Fitting a nanobody to a HEPN domain protein

How can a binder cover a surface where greasy and charged side chains lie side by side? The site on this HEPN domain-containing protein from Bacillaceae is mostly helical, and it mixes aromatic rings and leucines with acidic and basic residues. A nanobody must shield the nonpolar patches from water without stranding a charge.

The target sequence is: MFDWHKYLNLAQELSEKDDEEFKRSAISRAYYSAYCNARNFLESKGLGLIPGKKNDHQAIWNAFSKLKGADLVSIATTGDRLKQKRKKADYDDRINNLDKITKRAITEAETINSIINENL

The starting nanobody is: QVQLQESGGGLVQAGGSLRLSCAASGSISSLDMVGWYRQAPGKLRELVAAILNTGSTGYADSVKGRFTISRDNAKNTVYLQMNSLKAEDTAVYYCNADKLTDDGPILYWGQGTQVTVSS

Co-folded model of the target and the binder:
Amino acid sequence: MFDWHKYLNLAQELSEKDDEEFKRSAISRAYYSAYCNARNFLESKGLGLIPGKKNDHQAIWNAFSKLKGADLVSIATTGDRLKQKRKKADYDDRINNLDKITKRAITEAETINSIINENL
Amino acid sequence: QVQLQESGGGLVQAGGSLRLSCAASGSISSLDMVGWYRQAPGKLRELVAAILNTGSTGYADSVKGRFTISRDNAKNTVYLQMNSLKAEDTAVYYCNADKLTDDGPILYWGQGTQVTVSS
């Protein structure tokens, strides 16, 4: 199984570049690191949430709210926050506090990936 | 399916120049980012330079002002021009690209090309 933590390492390196486009790219890649890891986790537990196989990202995050364990349940909220940051990075013409948002996106992805790893 | 092939590595004296090429078997205009990485013996792989699909470029601090990344969409090739080479630039250089899709990122890696800078 591909280790999506390595993709988060790329996001961290991009976040250190000064250019705004690179910080936006870091947010997007941090999101996909966490998203792919979360999707694979649900599949490995037989929770088969294949939301039409057409990228129903919200269904993946919402599925965590129904799991046992406060840490797994917290992924639903953290994943949704990270998804919103990714949407800003991809679509907003202007982003206030981009440096801060980028650091938070990296931290949120690290948290999601760590919780998933602890619950394998 | 895109495949990446590096070329242009070799032995060069300190202060010299070298140009690496990363040729793609498919269209590079469809890739969201193309980057050059390097790994010296006993060290972690590091991102040296990257070019986004918008044309924006970024560099590691250690190579700013000496290295230039560029893209030729007609030739499906990304270049790394390396000037004022130093012994510490000795490494295997890798080309990498990604394409973000709604199902996740697709990653492409080259096989690497050796650059050796002699004093």

Numbering runs sequentially along each chain, with no antibody scheme. All structures and verdicts on binding here are computed, not measured. Each mutant is made from the working design, the best so far, and compared with it.

What does G58K do in the nanobody's CDR2? Predicted binding is much weaker. Gly58 only grazes the target's Phe22, whereas lysine lies against Leu14 and Phe22 and hydrogen-bonds to the backbone of Glu13. The binder's Met33 and Leu100 also gain contact with the target's Arg29 and Tyr7, respectively. These additions do not explain the loss, though a long side chain may be costly to accommodate here.

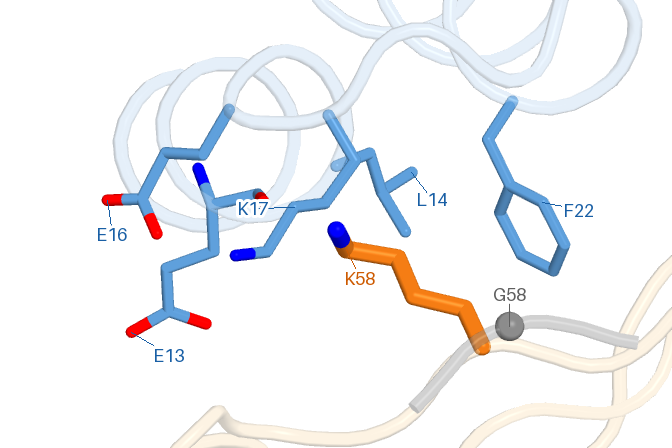
G58K near the target's Glu13, Leu14 and Phe22, with the old side chain gray, the new one orange and target residues blue. In every panel, a dashed line is a polar contact in that particular model; the text follows the consensus of the predictions, so the two can differ.

How does D98G, in CDR3, fare? The calculation strongly disfavors it. Asp98 forms a salt bridge with the target's Arg29 and a hydrogen bond to Tyr7. Glycine can supply neither, and the mutant has no reliable predicted pose, which suggests that the carboxylate helps anchor the loop.

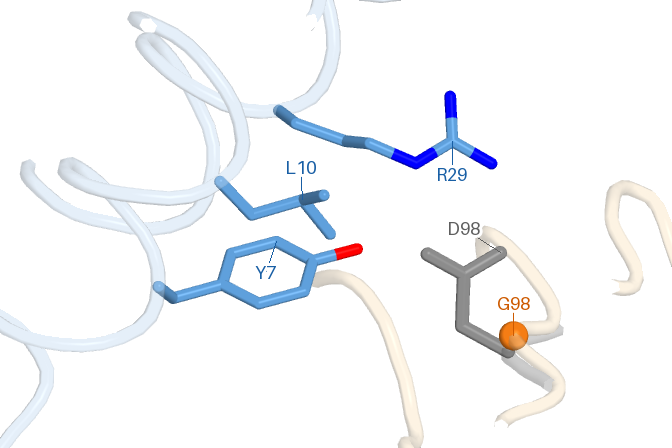
D98G overlaid on the earlier pose, with the target's Tyr7, Leu10 and Arg29.

What follows from P105A, further along CDR3? It scores far below the working design. Pro105 nestles among the target's Trp4, Tyr7 and Tyr32, while the alanine mutant cannot be placed with confidence. Proline's ring stacks well against aromatic faces and stiffens the backbone, and either property may be missed.

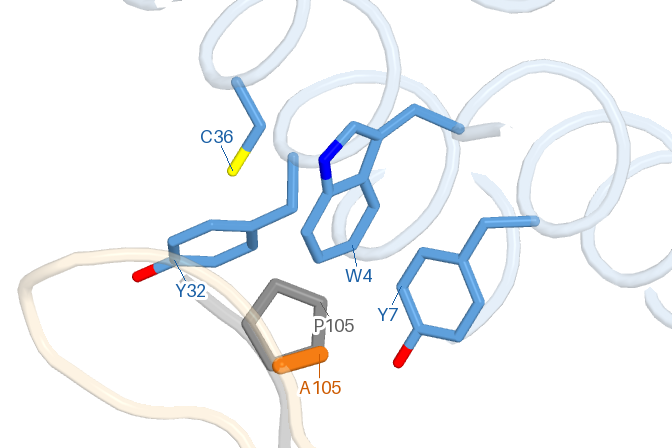
P105A beside the target's Trp4, Tyr7, Tyr32 and Cys36.

And L107H, near the end of the same loop? Predicted binding is stronger, and this mutant becomes the working design. Leu107 rests against the target's Phe2 and Tyr7, but histidine keeps only Phe2. Meanwhile the binder's Asp98 settles against Tyr7, and its Met33 reaches Arg29. A flat, polar ring may suit Phe2 while letting neighboring residues adjust, though the contacts alone do not establish the cause.

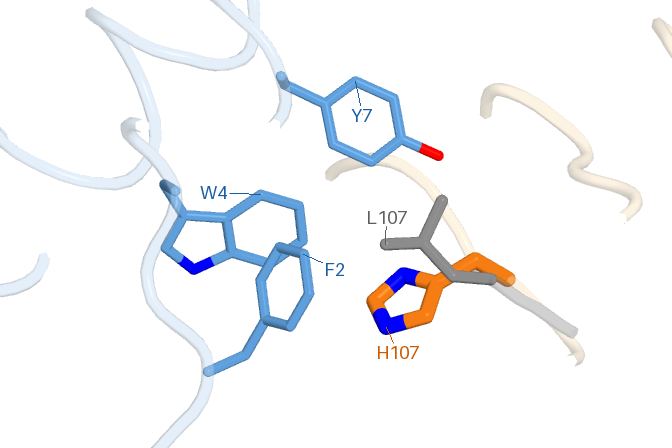
L107H with the target's Phe2, Trp4 and Tyr7.

What is the effect of L52V in CDR2? This mutant falls far below the working design in the calculation. Leu52 lies across the target's Glu21 and Phe22, and with valine the docking becomes uncertain. Valine is also nonpolar, but it is shorter and branches next to the backbone, so it probably fits that surface less well.

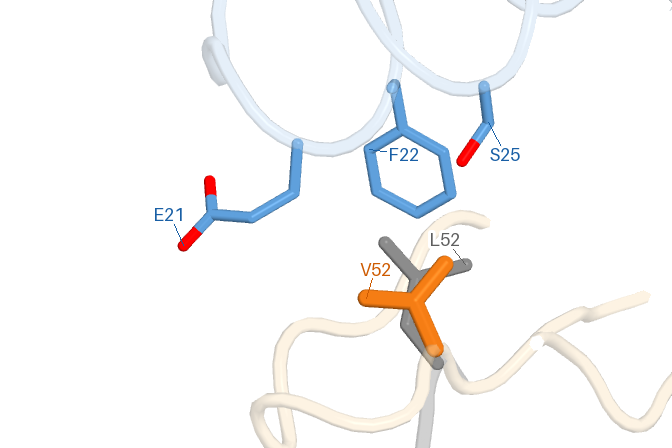
L52V beside the target's Glu21, Phe22 and Ser25.

How does the design respond to Y59R, at the end of CDR2? The substitution is heavily disfavored by the calculation. Tyrosine and arginine alike make only glancing contact with the target's Lys17, so the contacts offer no explanation. A positive charge near that lysine, or the loss of a ring that supports the nanobody's own structure, could be responsible.

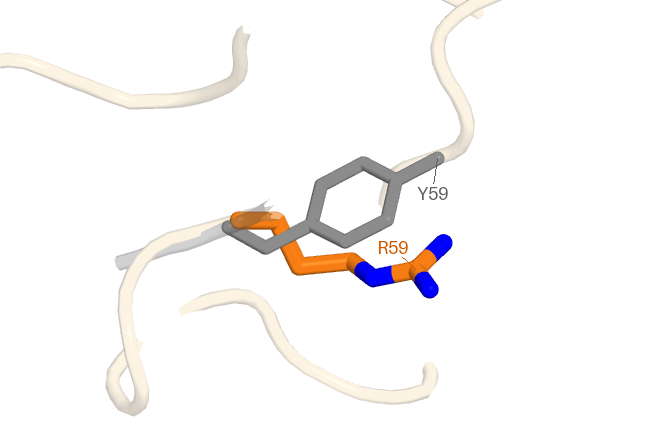
The Y59R substitution, with no target residue close enough to draw.

What about T57L, also in CDR2? Predicted binding weakens sharply. Thr57 just brushes the target's Phe22, and the leucine mutant yields no dependable pose. With so little contact to lose, the cause may lie within the binder, since threonine favors the extended backbone of a strand.

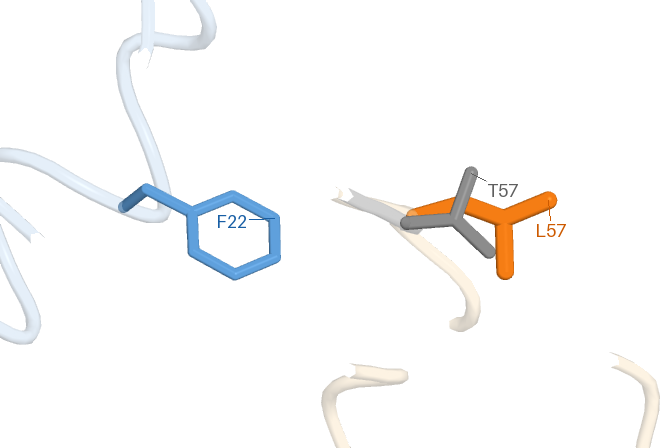
T57L near the target's Phe22.

Where does D32F, in CDR1, leave the design? It scores far lower. Asp32 sits at the fringe of the target's Arg29, and no convincing complex emerges with phenylalanine. The substitution removes a negative charge near the arginine and adds a bulky ring, and this mutant cannot separate the two effects.

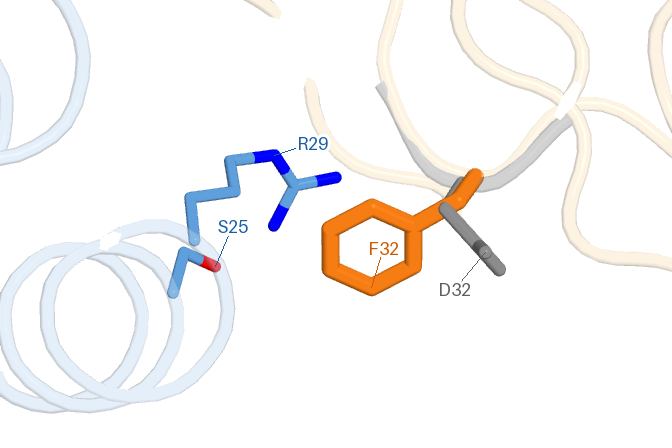
D32F overlaid on the earlier pose, with the target's Ser25 and Arg29.

How does A50L, at the start of CDR2, compare? It scores below the working design. Alanine and leucine both touch the target's Phe22, so the extra bulk finds no new partner. Elsewhere, the binder's Tyr59 gains a backbone hydrogen bond to Lys17 and its Asp103 meets Asn55, without a net benefit. A methyl group may be all that fits comfortably beside Phe22.

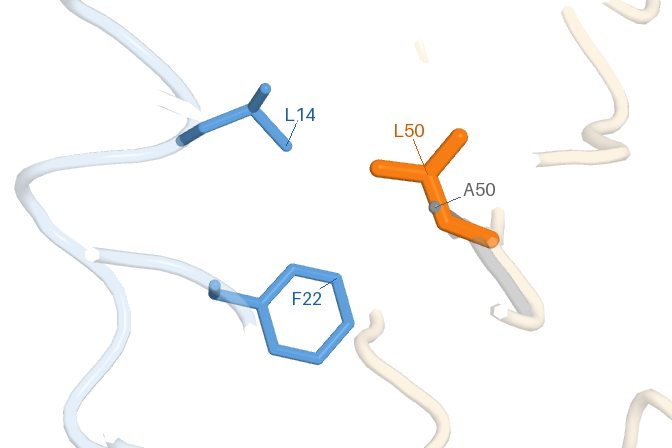
A50L with the target's Leu14 and Phe22.

What happens with T54K, at the tip of CDR2? The calculation favors it, and it joins L107H in the working design. Thr54 touches the target's Glu21 and hydrogen-bonds to it. Lys54 stays against Glu21, with the hydrogen bond now involving backbone. The binder's Ser56 also draws closer, adding a hydrogen bond to Asp19 along with packing and a backbone hydrogen bond at Glu21. A positive charge plausibly suits this acidic patch, although no salt bridge is modelled, and the gain may come from how the whole turn sits.

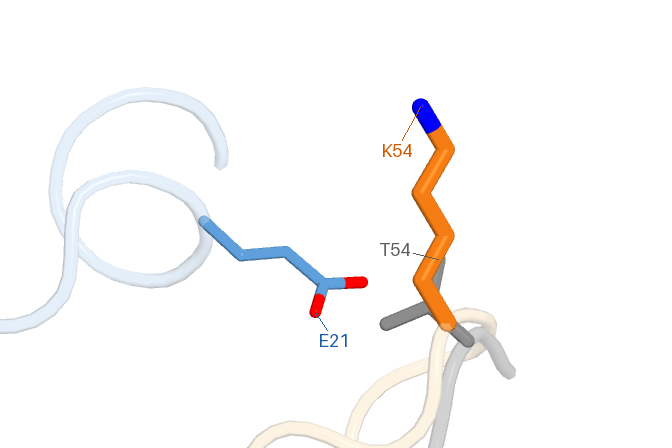
T54K beside the target's Glu21.

What does L52Y bring to CDR2? Predicted binding is far weaker. Leucine's fit against the target's Glu21 and Phe22 gives way to an uncertain pose. Taken with the valine result, this suggests a space that suits leucine's particular shape, with tyrosine too large or too rigid.

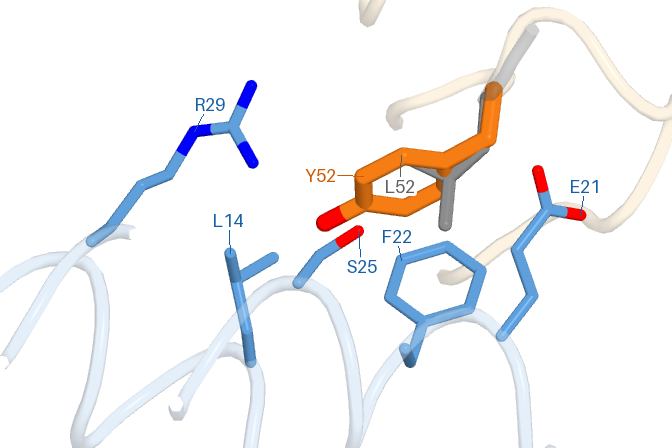
L52Y overlaid on the earlier pose, with the target's Leu14, Glu21, Phe22, Ser25 and Arg29.

How does L52V fare now that Lys54 is in place? Once again it scores far below the working design. Leu52 still covers the target's Glu21 and Phe22, and the valine mutant still lacks a trustworthy pose. The neighboring substitution apparently does not relax the preference for leucine.

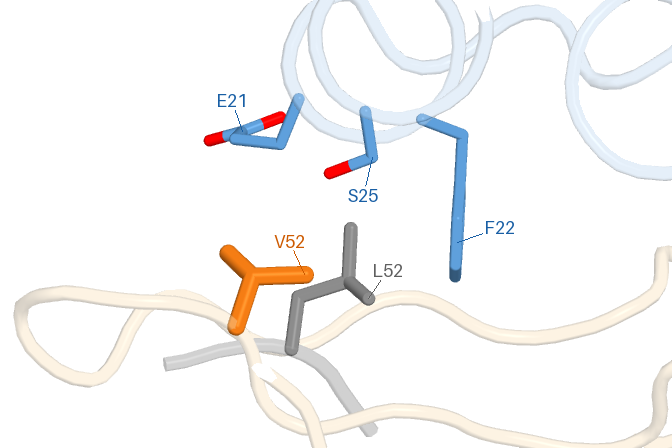
L52V with the target's Glu21, Phe22 and Ser25.

What is the result of T101D in CDR3? It is strongly disfavored by the calculation. Thr101 is linked to the target's Tyr32 by a backbone hydrogen bond, and the aspartate mutant has no well-defined placement. That contact does not readily explain the loss. Another negative charge directly before the binder's Asp102 and Asp103 may upset the loop's shape.

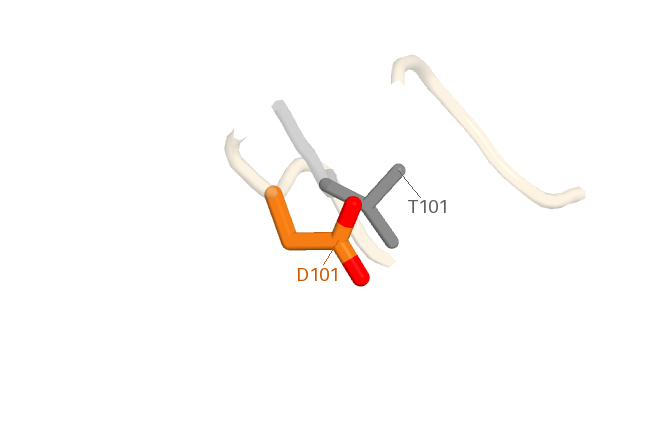
The T101D substitution, with no target residue near enough to show.

And L100N, one position earlier? Predicted binding drops steeply. Leu100 presses against the target's Arg29 and Tyr32, whereas asparagine leaves the pose in doubt. The two side chains are broadly similar in shape, so nonpolar character is probably what counts against the tyrosine ring and the arginine's hydrocarbon stem.

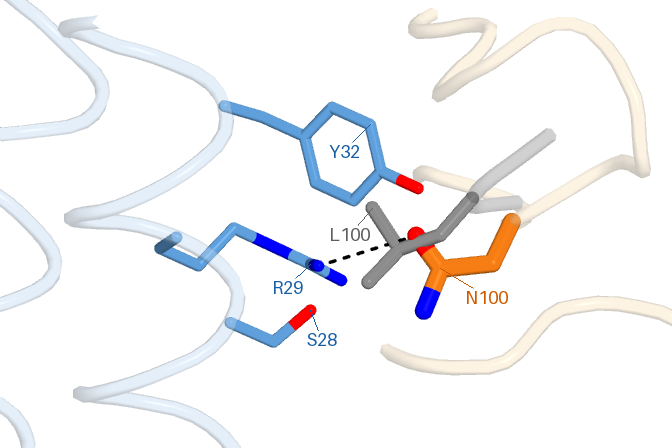
L100N among the target's Ser28, Arg29 and Tyr32.

What does G58Q do in CDR2? The mutant scores far below the working design. In place of glycine's faint contact with the target's Phe22, there is no credible arrangement of the complex. Neutral glutamine and charged lysine both fare badly, which points to limited room or a need for glycine's backbone freedom, more than to charge.

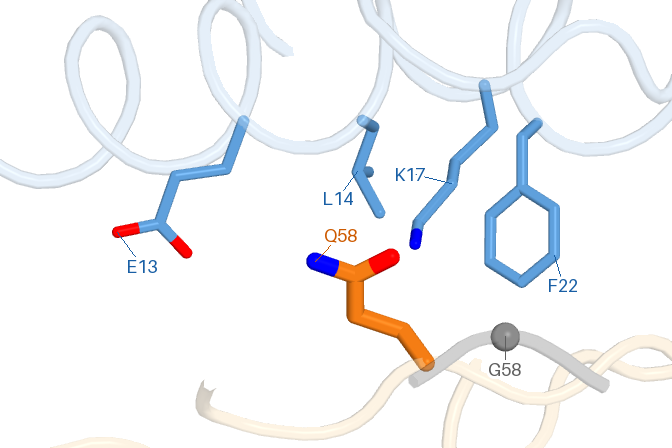
G58Q near the target's Glu13, Leu14, Lys17 and Phe22.

How does the calculation treat M33F in CDR1? It disfavors the substitution by a wide margin. Met33 lies against the target's Leu14 and Arg29, but the phenylalanine mutant cannot be docked reliably. Methionine's slim, flexible chain can likely follow a contour that a rigid ring cannot.

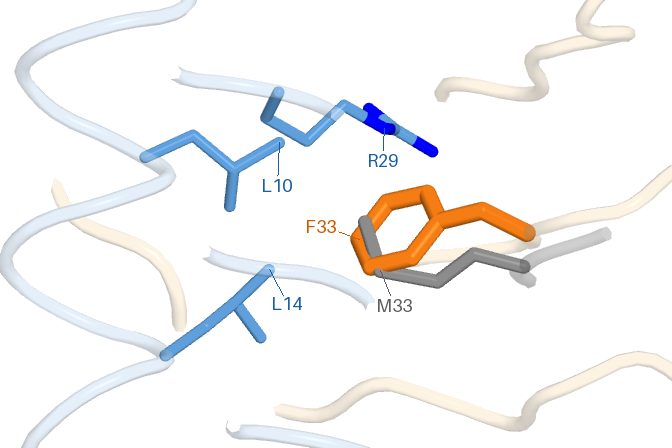
M33F with the target's Leu10, Leu14 and Arg29.

What comes of G104P in CDR3? Much weaker binding is predicted. Gly104 skims the target's Tyr32 and Cys36, and with proline the pose is unresolved. Proline adds bulk, removes a backbone NH and restricts the chain's angles, any of which could disturb the turn leading into the binder's Pro105.

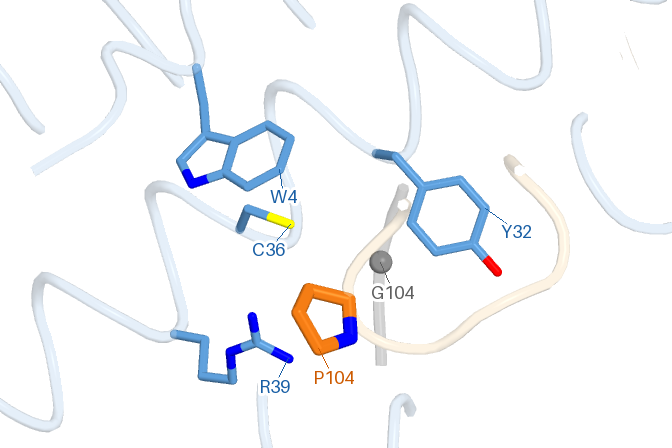
G104P overlaid on the earlier pose, with the target's Trp4, Tyr32, Cys36 and Arg39.

What difference does Y59F make in CDR2? It scores about level with the working design, which keeps its tyrosine. By this stage Tyr59 has a backbone hydrogen bond to the target's Lys17, and phenylalanine preserves it. The hydroxyl therefore seems dispensable, while the arginine result suggests that an uncharged ring is useful.

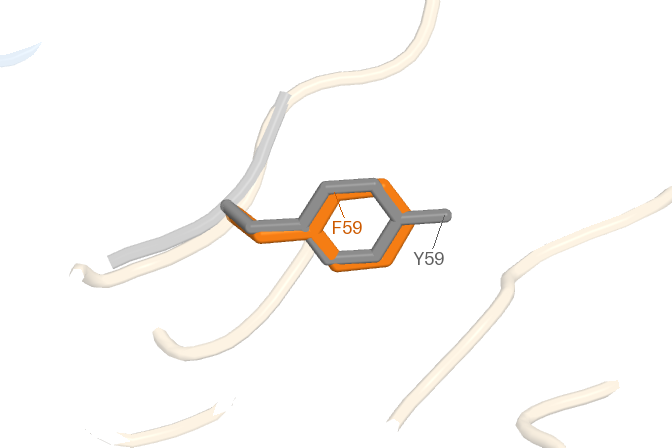
The Y59F substitution, with no target residue within drawing range.

What is the outcome of P105S in CDR3? The calculation puts it far below the working design. Proline's seat among the target's Trp4, Tyr7 and Tyr32 is replaced by an unreliable pose. Small polar serine fares as poorly as small nonpolar alanine, supporting the inference that the proline ring itself matters.

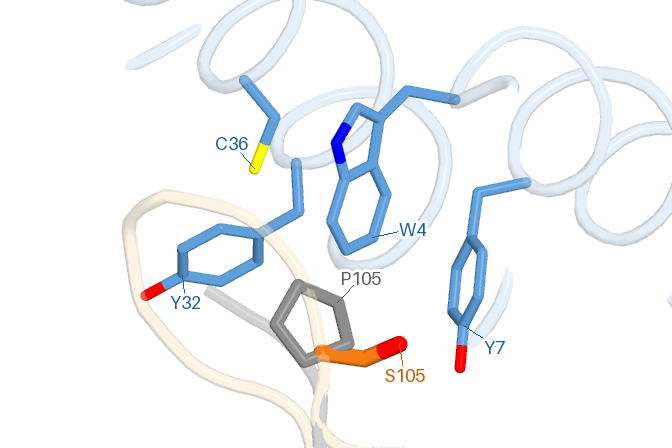
P105S overlaid on the earlier pose, with the target's Trp4, Tyr7, Tyr32 and Cys36.

The best design overall carries T54K and L107H. It scores far above the starting nanobody, and its interface is predicted with confidence.

Its sequence is: QVQLQESGGGLVQAGGSLRLSCAASGSISSLDMVGWYRQAPGKLRELVAAILNKGSTGYADSVKGRFTISRDNAKNTVYLQMNSLKAEDTAVYYCNADKLTDDGPIHYWGQGTQVTVSS

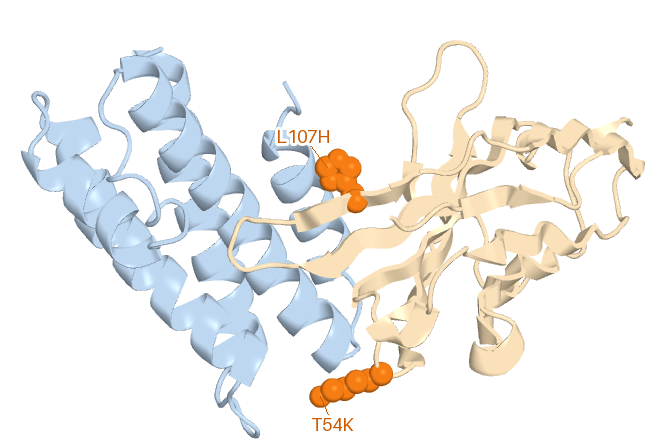
The final complex, with the target pale blue, the binder pale orange and the side chains that differ from the start as orange spheres.

What, then, does this target want from a binder? In CDR3, the predictions favor an acidic residue at 98 for the target's Arg29 and Tyr7, nonpolar leucine at 100 against Arg29 and Tyr32, and proline at 105 among Trp4, Tyr7 and Tyr32. Histidine is preferred to leucine at 107, beside Phe2. Between these anchors, binder residues 101 to 103 make backbone hydrogen bonds with the target's Tyr32, His57 and Arg39, and threonine at 101 and glycine at 104 may help maintain that shape.

In CDR2, the predictions favor small alanine at 50 and leucine at 52 around the target's Phe22, with lysine at 54 and Ser56 facing the acidic patch of Asp19 and Glu21. Position 59 accepts tyrosine or phenylalanine. In CDR1, flexible Met33 suits the target's Leu14 and Arg29.

The calculations argue against added bulk at binder positions 32, 33, 50, 57, 58 and 104, a shorter or aromatic residue at 52, arginine at 59 and aspartate at 101. They also disfavor removing the charge at 98, the nonpolar surface at 100 or the ring at 105. Even residues that scarcely reach the target can matter, and extra contacts alone do not ensure stronger predicted binding.